Researcher: How can a binder grip a helix whose small hydrophobic side chains lie among charged ones, covering the greasy surface without stranding a charge? Here the target is a BrnT family toxin from Pseudomonadota.

Its sequence is: MYVMFDPVKDVANLAKHGVALSFAEALEWAESWVWMDVRRDYGEDRQCALVPNGQRLYFVAFVDRGEVRRVISLRKANQREVKIYVDNN

The starting 66-residue minibinder is: NPLPLSFAERQRLAKQIHELMEEKGMSLEEAIKYLIKKNAGDPATVEFLKKVLETAKIDAAEDANQ

The two are predicted to dock like this:
Amino acid sequence: MYVMFDPVKDVANLAKHGVALSFAEALEWAESWVWMDVRRDYGEDRQCALVPNGQRLYFVAFVDRGEVRRVISLRKANQREVKIYVDNN
Amino acid sequence: NPLPLSFAERQRLAKQIHELMEEKGMSLEEAIKYLIKKNAGDPATVEFLKKVLETAKIDAAEDANQ
């Protein structure tokens, strides 16, 4: 799996969230909890995940195409998301 | 085609935007516009920041519709 991202989205994400999209390469994807993003994303199969890195949990929005994971947004998981992840793992 | 900014240059700009938001209370768009003005002598930086500004406007519009 290869992580890719739009350089403009990367700057916007780092500016907004304090986390670069390139950090997705360091995430523990084997321990991820992944679901389809059904909120309103017509035209591509957008997915969401809660993915750990050490003692912290991250929320990631992405699209997979073959071996490439295109990361769209990345941020620290909020308290509710952490609770959901812990309760289901 | 002008060469794009390096990864390091893009990361520096993103951190500056974030700091303006956190320390000066600027919105994302305000911080980007501020840096466009500050970097007016550097066309490559201005061109890139204009793309970031447009993305921020699109993302804000999408968030408002959710």

Modeller: Every structure and every effect on binding here is a computer prediction, not a measurement. Each round mutates the parent, meaning the best binder so far, and only an improvement replaces it. Residues belong to the binder unless I assign them to the target.

Researcher: Would ordering R10S/K51W give me a better binder?

Modeller: No, it is predicted to be far worse. In the parent, Arg10 on helix 1 rests against target Pro7 and Val11, and Lys51 on helix 3 against target Val8. The variant has no reliable placement, and neither mutation can be blamed alone.

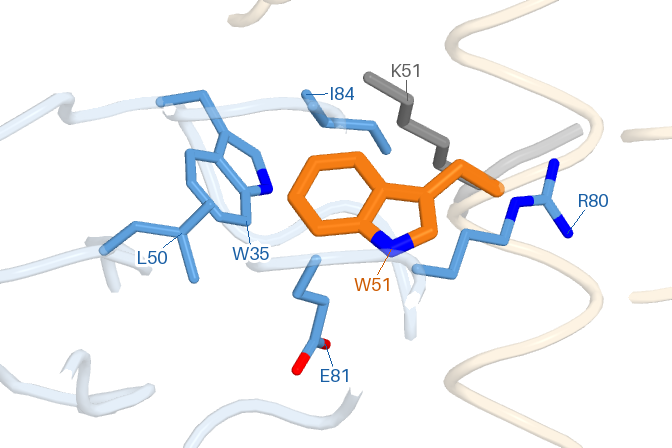
K51W, with the parent overlaid on the new pose, shows the old side chain gray, the new orange, and target Trp35, Leu50, Arg80, Glu81 and Ile84 blue. Throughout, dashed lines are the polar contacts of just the one model drawn; only those that persist from model to model count as bonds in the text.

Researcher: Is V52I favourable or unfavourable for binding?

Modeller: Unfavourable, as modelled. Val52 on helix 3 nestles among target Val8, Val11 and Ala12. With isoleucine the docking becomes uncertain, suggesting little room for an extra carbon.

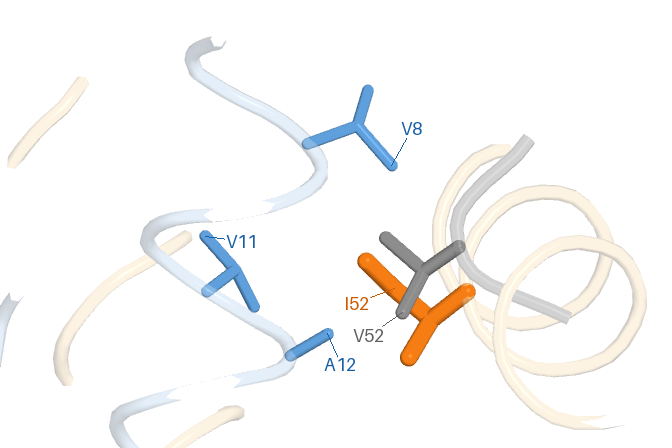
V52I is shown with target Val8, Val11 and Ala12.

Researcher: Could Q11Y/H18Y give a tighter hold?

Modeller: No, a much looser one is expected. On helix 1, Gln11 grazes target Leu14 and Ala20, while His18 hydrogen-bonds to the backbone of target Ala15. Losing that bond may matter, but the variant cannot be placed with confidence.

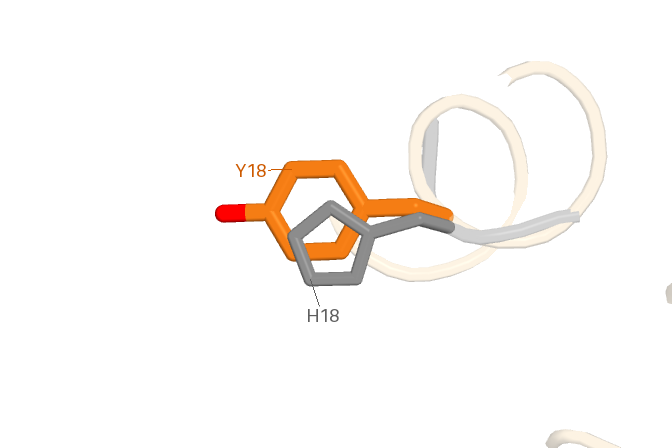
H18Y appears with the parent overlaid on the new pose and no target residue close enough to draw.

Researcher: With T55Q/E62D, does the binder become less sticky?

Modeller: No, it is predicted to be stickier, and both helix 3 mutations carry forward. Thr55 touches target Lys9, and the longer Gln55 also reaches target Val8. Glu62 lacks a steady partner, whereas Asp62 forms a salt bridge with target Arg40. Either could explain the gain.

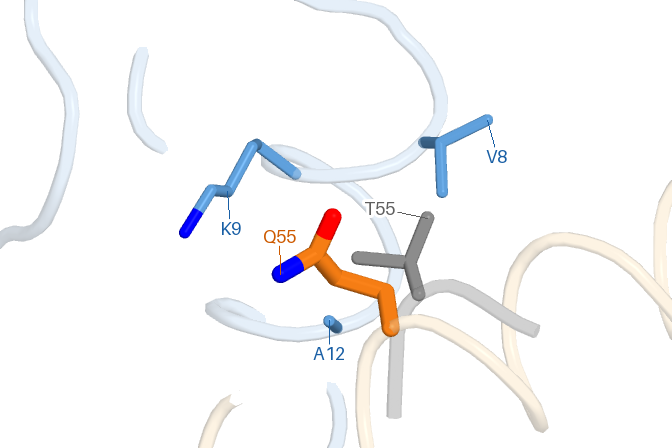
T55Q is shown with target Val8, Lys9 and Ala12.

Researcher: Does Q11W/N65S enhance affinity over the parent?

Modeller: No, computed affinity falls sharply. Gln11 only skims the target, and Asn65 on helix 3 has no stable contact. The variant's position is uncertain, and these contacts don't explain the loss.

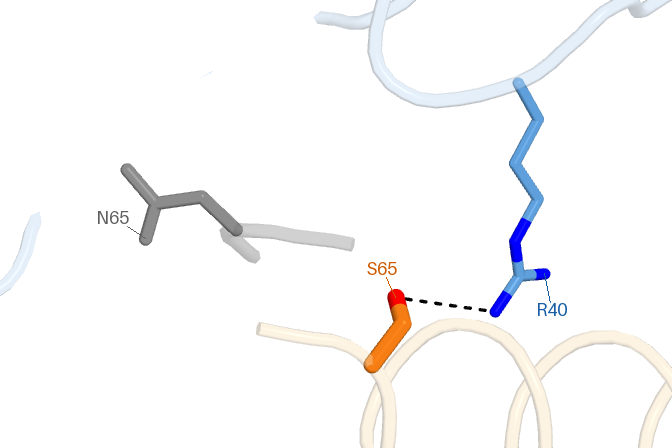
N65S appears with target Arg40, the parent overlaid on the new pose.

Researcher: Would A14I/F48E make a better binder?

Modeller: No, a worse one, by prediction. Ala14 on helix 1 meets target Val11 and Leu14, and Phe48 on helix 3 covers target Pro7, Val8 and Val11. The variant docks differently, with Ile14 against target Val38 and Asp41, and Glu48 hydrogen-bonded to the backbone of target Met36. Added bulk and charge may suit the original hydrophobic patch poorly.

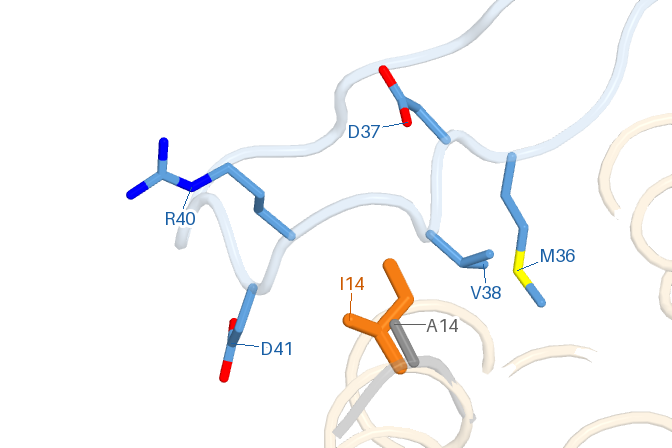
A14I appears with target Met36, Asp37, Val38, Arg40 and Asp41, the parent overlaid on the new pose.

Researcher: State whether D59N favours binding.

Modeller: It is computed to be strongly unfavourable. Asp59 on helix 3 forms a salt bridge with target Lys9. Asparagine is similar in size but neutral, and leaves no dependable pose, so the charge probably matters.

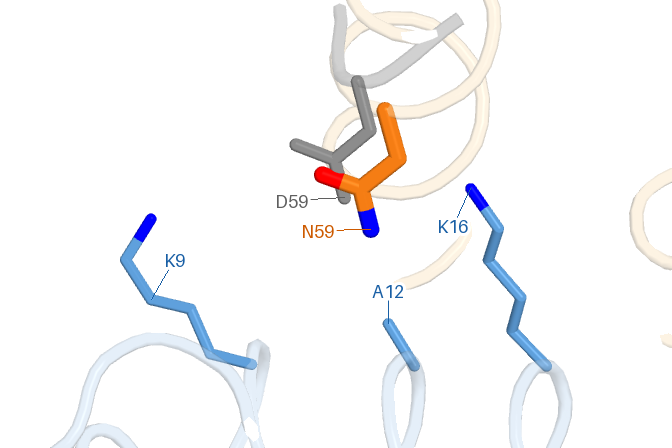
D59N is shown with target Lys9, Ala12 and Lys16.

Researcher: Could L28I tighten the hold?

Modeller: Yes, the modelled hold is tighter, and Ile28 joins the parent. Leu28 on helix 2 brushes target Ala15, while isoleucine also grazes target Ala12 and Lys16. Elsewhere, Gln66 gains contact with target Arg39. Branching nearer the backbone may improve the fit, though these light contacts are thin evidence.

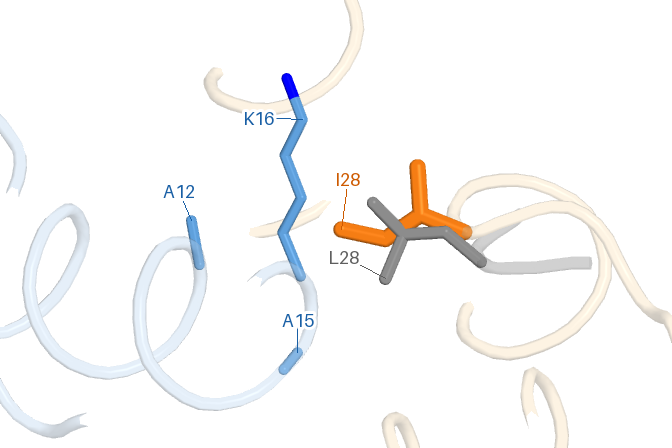
L28I is shown with target Ala12, Ala15 and Lys16.

Researcher: Does A14F/H18S make the binder less sticky?

Modeller: Yes, far less, in the prediction. A large ring replaces the methyl facing target Val11 and Leu14, and serine may be too short for histidine's backbone bond. Either could account for the unresolved docking.

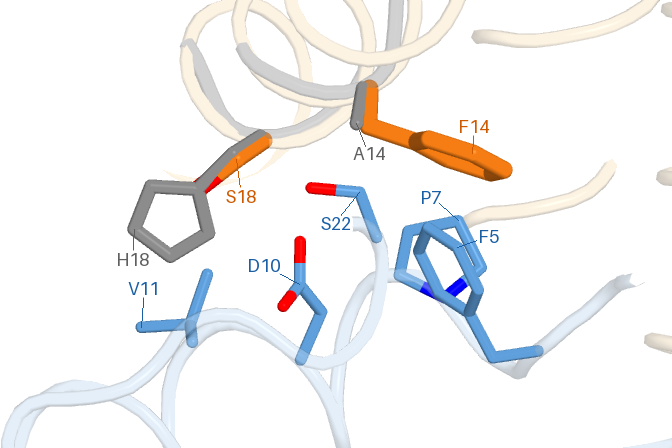
A14F/H18S appears with target Phe5, Pro7, Asp10, Val11 and Ser22, the parent overlaid on the new pose.

Researcher: Does F7L/D63I show enhanced affinity?

Modeller: No, predicted affinity is diminished. Position 7 on helix 1 skims target Asp10 either way. On helix 3, Asp63 pairs with target Lys16, whereas Ile63 merely brushes target Arg40. Gln66 also loses target Arg39. These losses plausibly outweigh new packing between Gln11 and target Leu14.

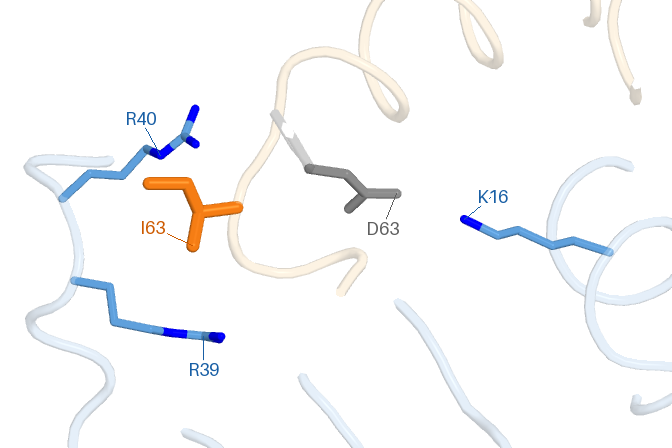
D63I is shown with target Lys16, Arg39 and Arg40.

Researcher: Would ordering A14G/D62E get me a better binder?

Modeller: Yes, a far better one is predicted, and it becomes the parent. Gly14 only grazes the target surface that alanine presses against, and the restored Glu62 trades the salt bridge for a backbone hydrogen bond with target Arg40. Gln11 now hydrogen-bonds to target Asp10, Lys15 meets target Leu14, and His18 regains target Gly18. Glycine usually destabilises helices, but here may let helix 1 settle closer. The round doesn't separate the two mutations.

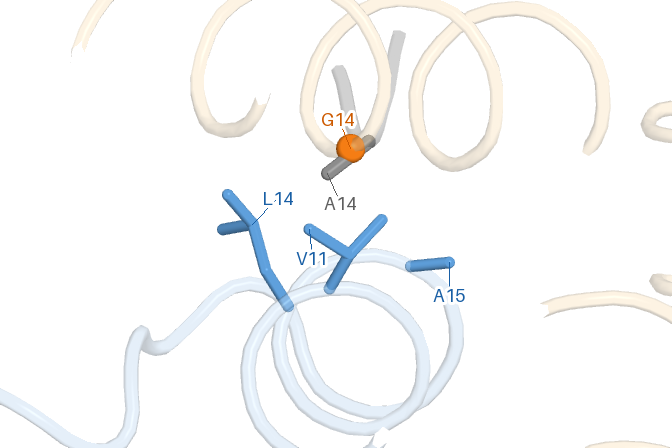
A14G is shown with target Val11, Leu14 and Ala15.

Researcher: Is R10Y/N65D favourable or unfavourable?

Modeller: Unfavourable, as computed. Position 10 still rests on target Pro7, position 65 still skims target Arg40, and Phe7 gains target Phe5. The contacts leave the decline unexplained.

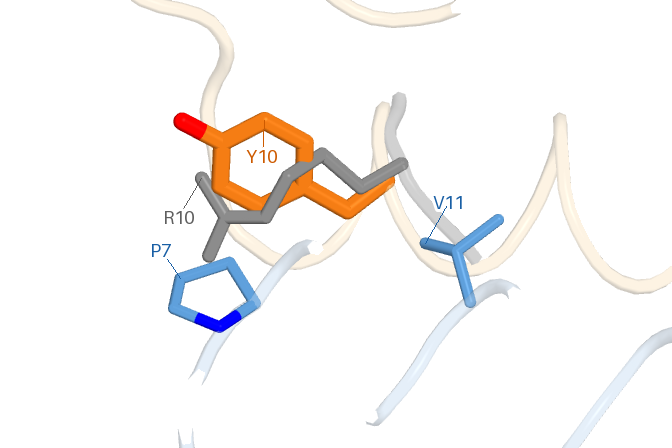
R10Y is shown with target Pro7 and Val11.

Researcher: Could I17L/E62D give a firmer grip?

Modeller: No, the expected grip is similar, so the parent stays. Either side chain at position 17 on helix 1 covers target Ala15. Asp62 loses the hydrogen bond with target Arg40. Met21 gains target Ala15 and Lys16, perhaps offsetting that and the packing lost by Ile28 and Gln55.

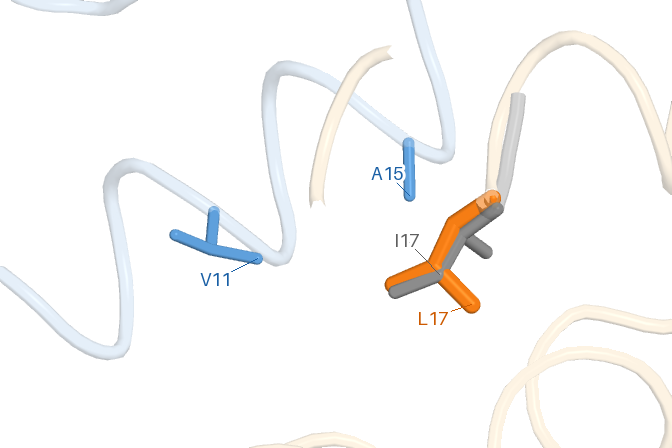
I17L is shown with target Val11 and Ala15.

Researcher: Is the M21Y/F48Y variant less sticky?

Modeller: Yes, less sticky, as modelled. Position 21 on helix 1 stays peripheral. Tyr48 hydrogen-bonds to the backbone of target Pro7, but retains phenylalanine's packing only with target Val11. Arg10 and Ile28 lose contacts too, so the new bond seems not to repay the lost packing.

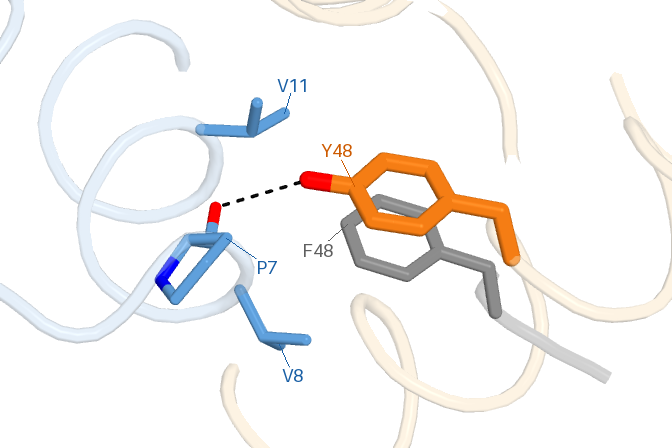
F48Y is shown with target Pro7, Val8 and Val11.

Researcher: Does M21I/V52F raise affinity over the parent?

Modeller: No, predicted affinity drops greatly. Met21 just brushes target Ala15, while Val52 fits against target Val11 and Ala12. No trustworthy pose emerges. Crowding at position 52 would agree with V52I, though Ile21 may contribute.

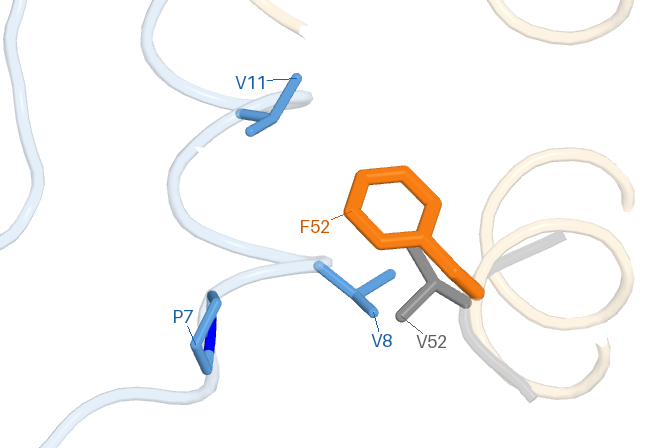
V52F appears with target Pro7, Val8 and Val11, the parent overlaid on the new pose.

Researcher: Would H18Q/V52L be a better binder to order?

Modeller: No, it is expected to be far worse. Gln18 touches target Ala15 but loses histidine's backbone bond and its contact with target Gly18. Leu52 adds target Val8, yet Lys15, Ile28 and Gln55 lose packing. Despite gains at Gln11 and Asp59, the missing bond or extra bulk may spoil the fit.

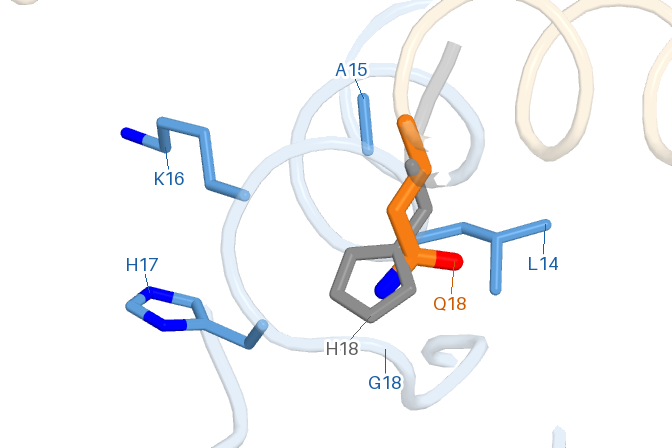
H18Q is shown with target Leu14, Ala15, Lys16, His17 and Gly18.

Researcher: State whether D59I/Q66D is favourable or unfavourable.

Modeller: Very unfavourable, by prediction. In this parent Asp59 only grazes target Ala12, and Ile59 lies against target Ala12 and Lys16. At the binder's tail, Gln66 hydrogen-bonds to target Arg39, whereas Asp66 just skims target Asn78 and Arg80. Losing that bond, or the negative charge near the target's lysines, could be responsible.

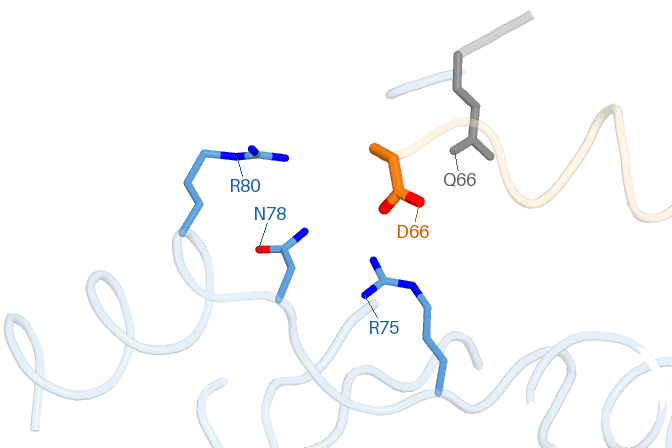
Q66D appears with target Arg75, Asn78 and Arg80, the parent overlaid on the new pose.

Researcher: Could D63E strengthen the hold?

Modeller: No, the computed hold is similar, and Asp63 stays. Both acids form a salt bridge with target Lys16, whose flexibility probably accommodates either length.

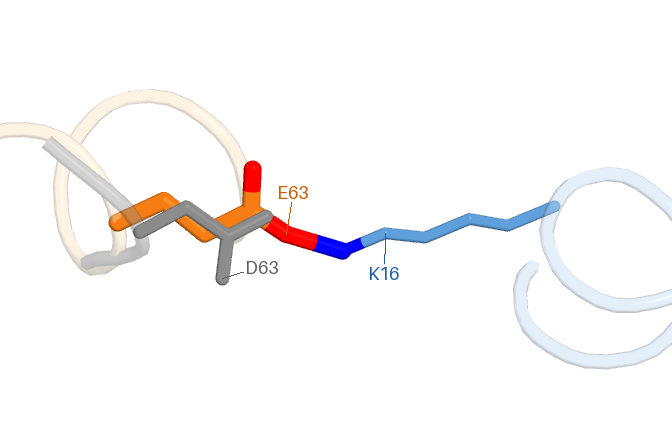
D63E is shown with target Lys16.

Researcher: With F48L, does stickiness fall?

Modeller: No, it is predicted to be about equal, and Phe48 stays. Leucine gives up the ring's contacts with target Pro7, Val8 and Val11. In possible compensation, Arg10 shifts from target Pro7 to Val11, Gln11 meets target Leu14, and Asp59 pairs with target Lys9.

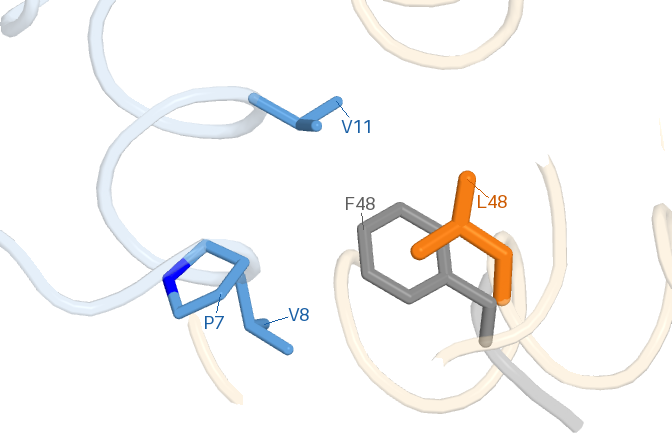
F48L is shown with target Pro7, Val8 and Val11.

Researcher: Which design ranks highest overall?

Modeller: The one carrying A14G/L28I/T55Q, with position 62 back at its starting glutamate. It is predicted to bind far better than the start, with a confidently modelled interface.

Its sequence is: NPLPLSFAERQRLGKQIHELMEEKGMSIEEAIKYLIKKNAGDPATVEFLKKVLEQAKIDAAEDANQ

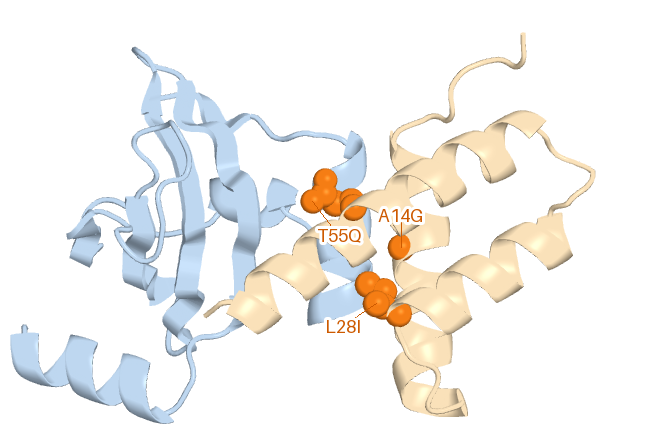
The whole complex shows the target pale blue and the binder pale orange, with side chains that differ from the start as orange spheres.

Researcher: What does this target want from a binder?

Modeller: The predictions favor a close fit of helices 1 and 3 against the target helix spanning Pro7 to His17. That means compact residues at the centre, Gly14 and Val52, with His18 bonding to the backbone of target Ala15. Hydrophobic Ile17, Ile28 and Phe48 surround them, helped by the long side chains of Arg10, Lys15, Lys51 and Gln55. Leucine appears tolerable at 17 and 48.

At the rim, they favor an acid at 63 for target Lys16, aspartate at 59, and hydrogen bonds from Gln11, Glu62 and Gln66 to target Asp10, Arg40 and Arg39, respectively.

They disfavor enlarging Val52 or neutralising Asp59. On the less direct evidence of paired mutations, they also disfavor bulk at 14, aromatics at 11, polar groups at 48, and replacing Arg10 or His18.